Fitting an antibody Fv to a winged helix-turn-helix regulator

The site on this target, a winged helix-turn-helix transcriptional regulator from the bacterial candidate phyla, mixes acidic and basic side chains with aromatic and aliphatic patches across helices, strands and loops. A binder has to cover the greasy surfaces without leaving polar groups buried and unpartnered. All structures and outcomes here are computed from models of the interface, and none is measured.

Target: MMRASKNLANIKREITDSEAVKACARRHGTIGDPTAMKICYLFRHYPELSVGQIAELVSISISAASRQLKKLKKADILSSSKDAQTVYYTMQSNEFTKSLLNELGVSK

Starting Fv: VH: QVQLVQSGAEVKKPGASVKVSCKASGYNSRIKGLSWVRQAPGQGLEWMGWIYEVMDETNYAQKLQGRVTMTTDTSTSTAYMELRSLRSDDTAVYYCARVRTFPSGYLHLWGRGTLVTVSS VL: DIQMTQSPSSVSASVGDRVTITCRASQGIDDDLAWYQQKPGKAPKLLIYAASNLHSGVPSRFSGSGSGTDFTLTISSLQPEDFATYYCQQSYDGTSTFGGGTKVEIK

Numbering is sequential along each chain, with no antibody scheme applied. The starting contacts come from the heavy-chain loops, with no light-chain contribution evident. Each design is compared with its parent, the best design up to that point.

1. Engineered into the parent, heavy-chain R100E is predicted to loosen binding. In CDR-H3, the arginine forms salt bridges with target E48 and D83, lies against Y88 and makes a backbone hydrogen bond with E48. The variant cannot be placed reliably, probably because it brings a carboxylate up to two others.

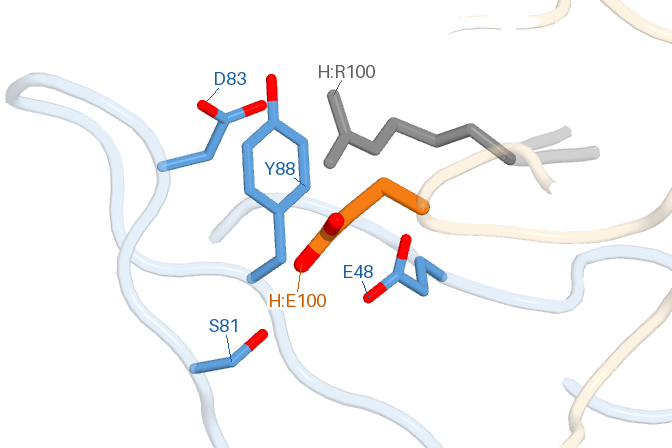
Heavy-chain R100E, laid onto the parent's pose near target E48, D83 and Y88, with the old side chain gray, the new one orange and target residues blue. Throughout, dashed lines are the polar contacts of just the one model drawn; the text counts only contacts that most of the models share.

2. Heavy-chain N28L with D56N is likely a setback. N28, in CDR-H1, only grazes target S80, while D56, in CDR-H2, pairs with target K98. Neutralizing the aspartate removes that charge pair, but the pose becomes uncertain and neither swap can be singled out.

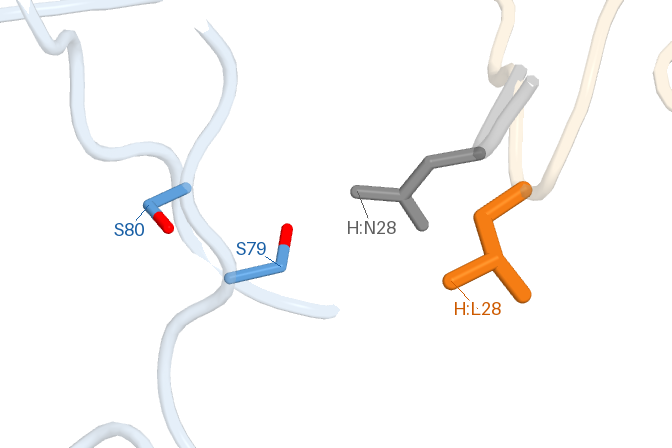
Heavy-chain N28L beside target S79 and S80.

3. Against the parent, heavy-chain E53M is predicted to bind more weakly. This CDR-H2 glutamate merely brushes target S93 and K98, yet methionine leaves the model without a dependable pose. Such light contacts do not explain the loss.

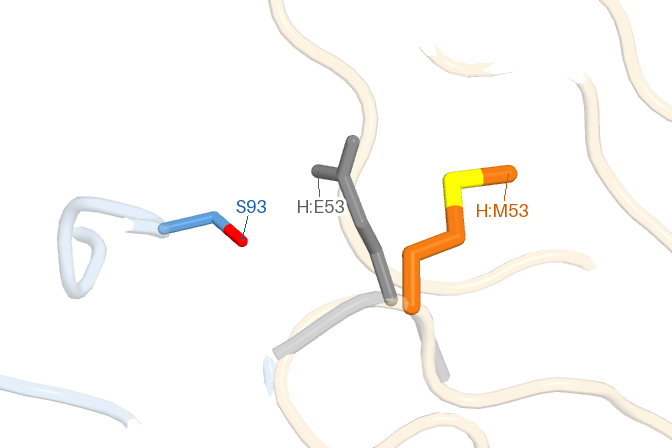
Heavy-chain E53M near target S93.

4. With heavy-chain K32N and E53W together, predicted affinity falls below the parent's. K32, in CDR-H1, rests against target T90 and E48 and pairs with the latter's charge. Asparagine is shorter and neutral, while tryptophan adds bulk near target S93. Either could account for the unsettled pose.

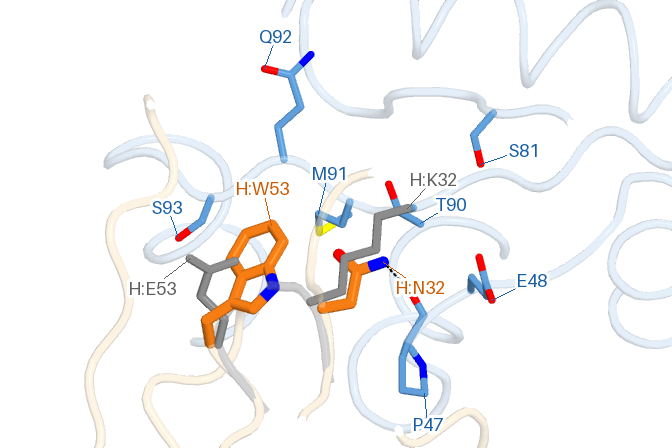
Heavy-chain K32N and E53W with target residues including E48, T90 and S93.

5. Heavy-chain R100K moves predicted binding upward. Lysine keeps the salt bridge to target D83 and the contact with Y88, though it now simply leans on E48. Meanwhile, heavy-chain K32 gains a hydrogen bond to target S81, and heavy-chain T101 bonds to the backbone of target H45 and meets P47. The gain may come from neighbors settling around a retained positive charge. This design becomes the parent.

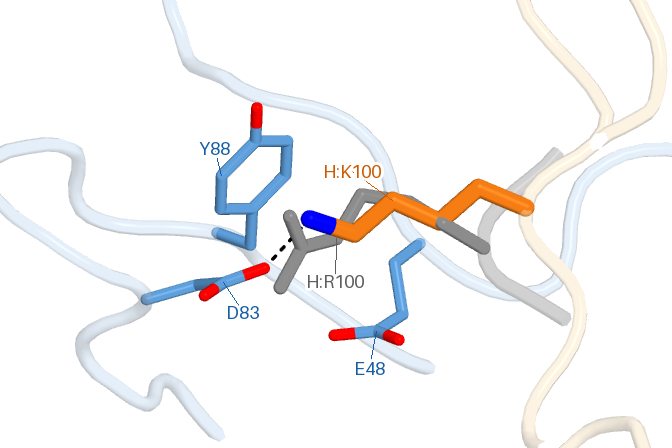
Heavy-chain R100K among target E48, D83 and Y88.

6. The heavy-chain E53D variant is predicted to be much the weaker binder. In this parent the glutamate lies against target S93, and shortening it by a methylene leaves no trustworthy pose. Since methionine also fares poorly, the position may need both glutamate's reach and its charge.

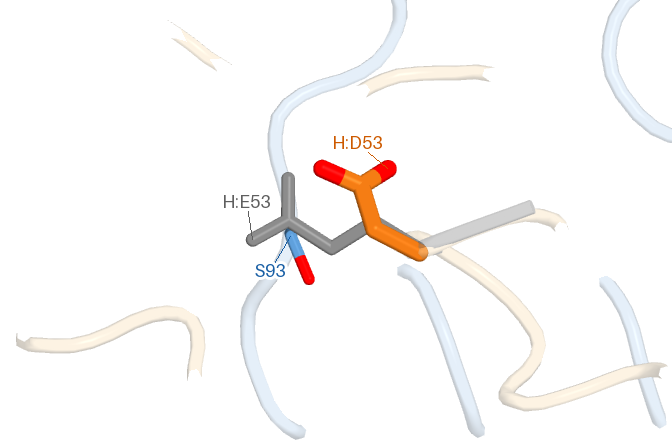
Heavy-chain E53D near target S93.

7. Introducing heavy-chain M55W loosens modelled binding. The CDR-H2 methionine sits against target R44 and L101. Tryptophan keeps both, reaches target F43 and S107, and hydrogen bonds to the F43 backbone, but heavy-chain D56 loses its salt bridge to target K98. The rigid ring may win its extra contacts at the expense of the loop's fit.

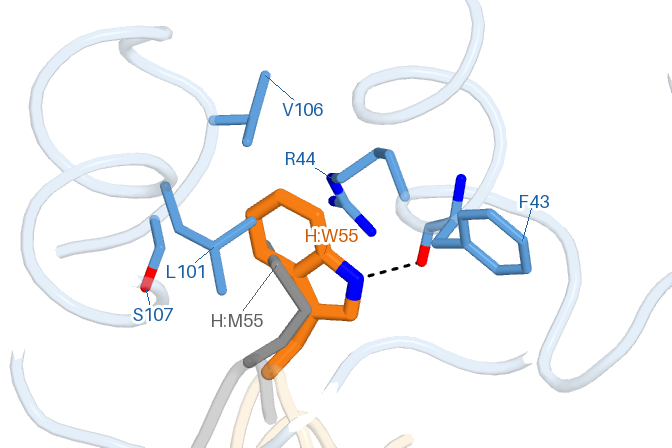
Heavy-chain M55W with target F43, R44, L101 and S107.

8. Heavy-chain R98G is likely a step backward. The arginine, at the base of CDR-H3, forms a salt bridge with target E48, which glycine cannot replace. The pose shifts, and heavy-chain F102 gains contacts with target H45 and P47. However, heavy-chain K32 lets go of target E48, and heavy-chain R30 loses its bond to the backbone of target M91.

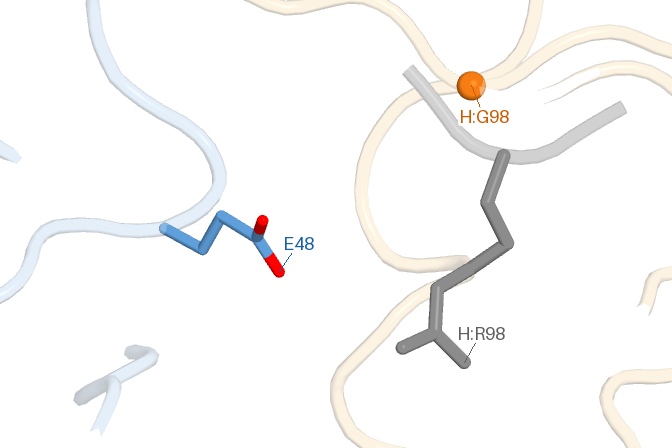
Heavy-chain R98G near target E48.

9. Compared with the parent, heavy-chain H108Y is predicted to bind more strongly. The CDR-H3 histidine scarcely reaches target E48 and D83, whereas the longer tyrosine lies against E48 and hydrogen bonds to it. That apparently outweighs the loss of the salt bridge between heavy-chain R98 and the same glutamate. The swap is carried forward.

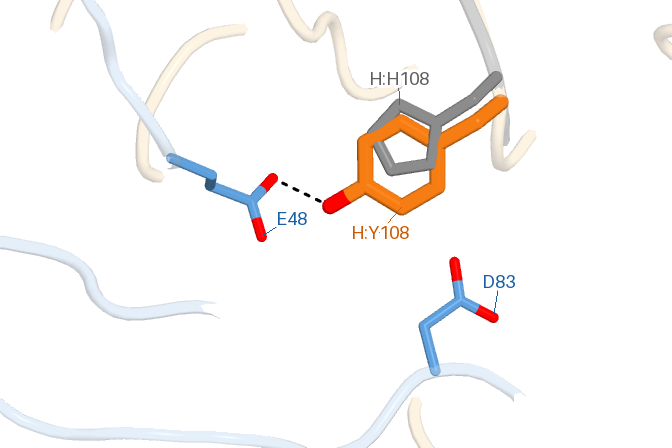
Heavy-chain H108Y beside target E48 and D83.

10. With heavy-chain K100R and F102Y, predicted affinity improves over the parent. The restored arginine bridges to target E48 as well as D83 and still touches Y88. Tyrosine keeps phenylalanine's seat against target Y46, L49, Q53 and L57, and its hydroxyl allows a new hydrogen bond to target E56. Both changes are plausible contributors, but their shares cannot be separated. Both pass into the new parent.

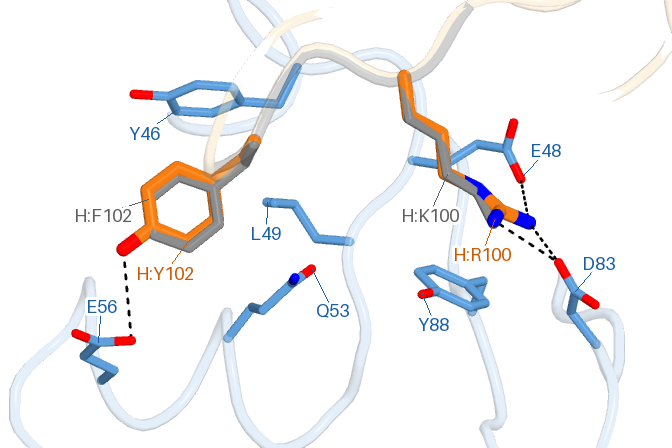
Heavy-chain K100R and F102Y with target Y46, E48, L49, Q53, E56, D83 and Y88.

11. Heavy-chain E57D moves predicted binding in neither direction. The CDR-H2 glutamate only skims target R44, and aspartate makes no lasting contact. Heavy-chain W50 and Y52 pick up target P47 and Y46, respectively, while heavy-chain E53, D56 and T101 lose their links to target S93, K98 and H45. These changes seem to cancel, and the parent stays.

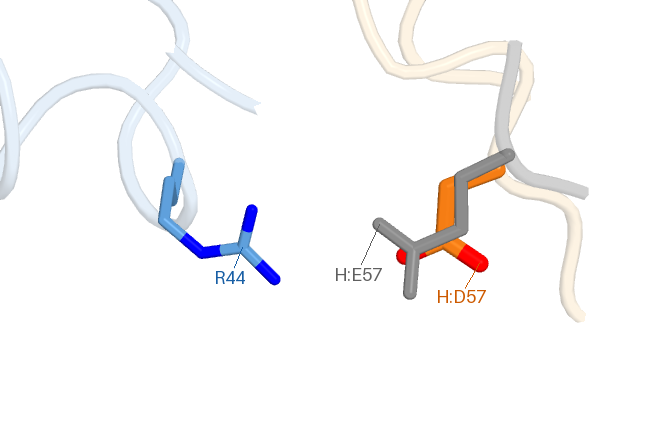
Heavy-chain E57D near target R44.

12. The variant carrying heavy-chain V54L and D56E is predicted to be neither stronger nor weaker. Leucine covers the same target M91, S93 and L101 as valine, while glutamate gives up the salt bridge to target K98. Elsewhere, the gains and losses resemble those of the previous design, with an added bond from the heavy-chain Y102 backbone to target Q53. The K98 bridge thus looks dispensable when other contacts compensate. Neither swap is kept.

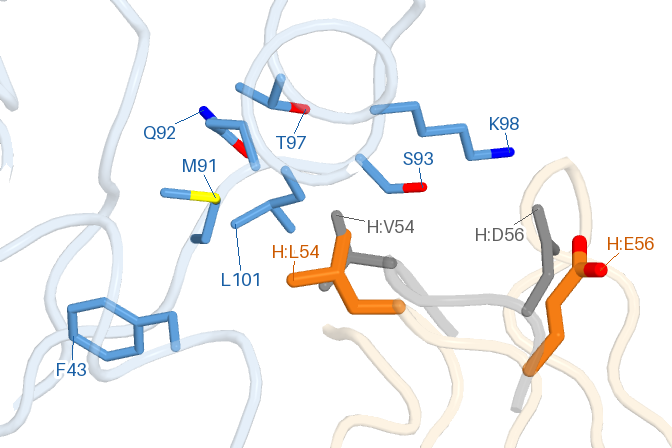
Heavy-chain V54L and D56E with target M91, S93, K98 and L101.

13. Built into the parent, heavy-chain G33M tightens predicted binding. Glycine, in CDR-H1, offers almost nothing to target P47, whereas methionine settles against the proline ring. Filling that space with a flexible nonpolar side chain seems worth the hydrogen bond lost between heavy-chain Y52 and the backbone of target Y46. This design becomes the parent.

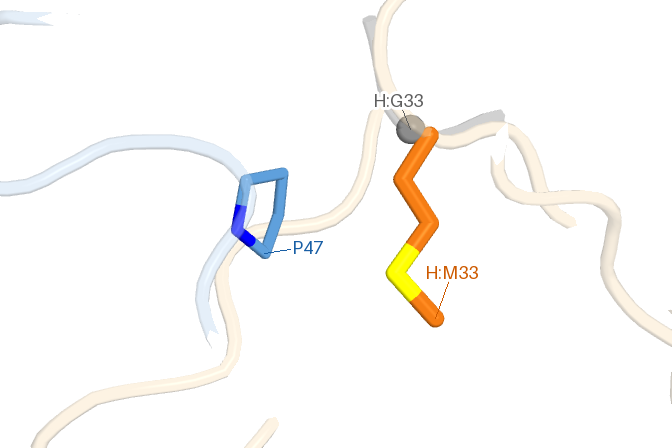
Heavy-chain G33M beside target P47.

14. Heavy-chain R30E is likely a wash. The CDR-H1 arginine hydrogen bonds to the backbone of target M91 and lies along Q92. Glutamate keeps the Q92 contact and bonds to target S79 instead, suggesting that this neutral polar surface accepts either charge. The parent is unchanged.

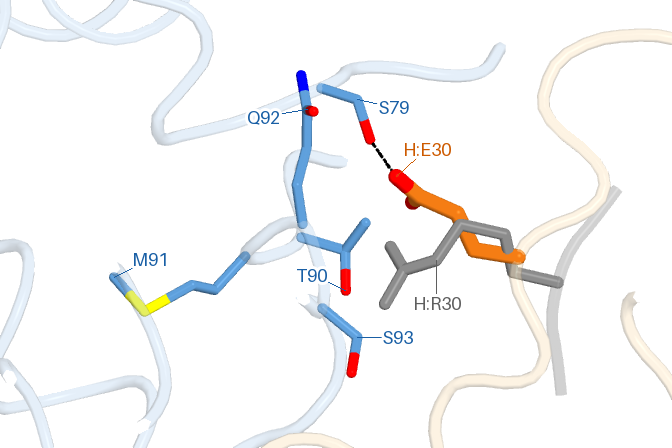
Heavy-chain R30E near target S79, M91 and Q92.

15. Set against the parent, heavy-chain R30I is predicted to be equivalent. Isoleucine loses the bond to target M91 and makes only glancing contact with S79, T90 and Q92. Evidently the arginine's contacts add little on balance, though it stays in the parent.

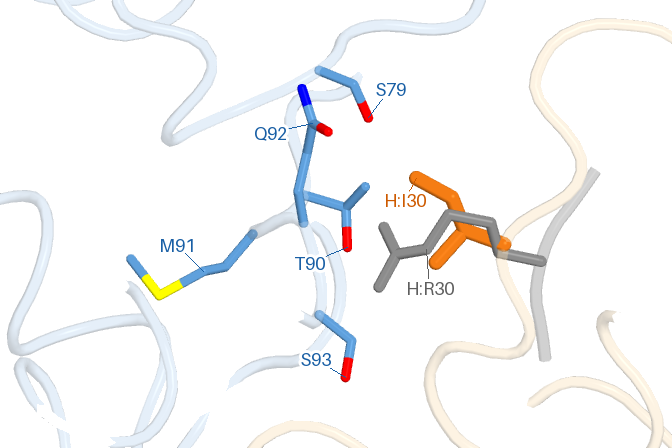
Heavy-chain R30I near target S79, T90, M91 and Q92.

16. With heavy-chain R98G, now in the current parent, predicted affinity is diminished. Here the arginine hardly meets target E48, and glycine has no stable contact. Heavy-chain E53 gains a hydrogen bond to target S93, but heavy-chain R30 leaves target M91 and Q92, and heavy-chain K32 loses its packing against target E48. CDR-H1 suffers in both R98G designs, so the arginine probably helps hold the loops in place.

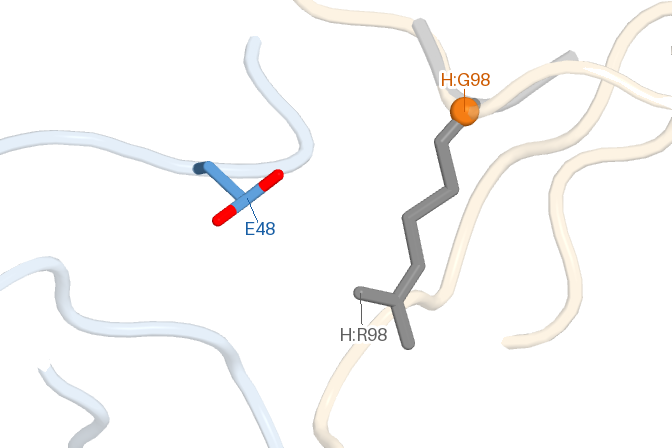
Heavy-chain R98G beside target E48.

The best design overall is design 13, which carries heavy-chain G33M, F102Y and H108Y, with arginine back at position 100. Its interface is modelled with confidence, and it is predicted to bind far better than the starting Fv.

Final Fv: VH: QVQLVQSGAEVKKPGASVKVSCKASGYNSRIKMLSWVRQAPGQGLEWMGWIYEVMDETNYAQKLQGRVTMTTDTSTSTAYMELRSLRSDDTAVYYCARVRTYPSGYLYLWGRGTLVTVSS VL: DIQMTQSPSSVSASVGDRVTITCRASQGIDDDLAWYQQKPGKAPKLLIYAASNLHSGVPSRFSGSGSGTDFTLTISSLQPEDFATYYCQQSYDGTSTFGGGTKVEIK

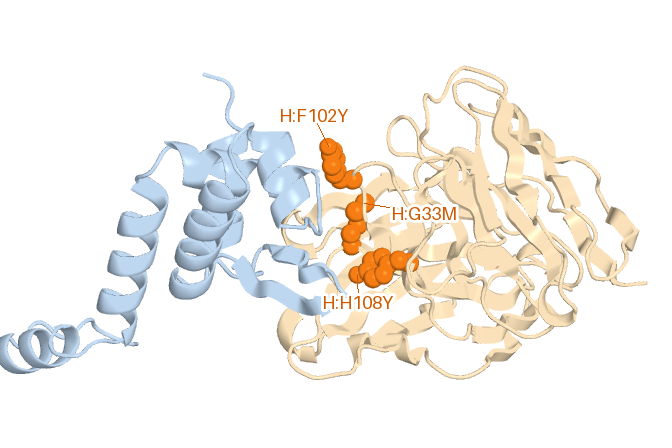
The final complex, with the target pale blue, the binder pale orange and the side chains that differ from the start as orange spheres.

The predictions favor a binder that meets target E48 and D83 with positive charge and hydrogen-bond donors: arginine or lysine at heavy-chain 100, supported by K32 and Y108. They favor nonpolar cover for target P47 from heavy-chain M33 and Y52, and an aromatic ring at heavy-chain 102 against target Y46, L49 and L57, where tyrosine also reaches target E56. Around target L101, moderate hydrophobic side chains at heavy-chain 54 and 55 suffice. Heavy-chain E53 and R98 are worth keeping despite their modest direct contacts, while heavy-chain 30 tolerates varied chemistry and 57 accepts either acid. The models argue against an acid at heavy-chain 100, tryptophan at 55, glycine at 98, and shortening or neutralizing the glutamate at 53.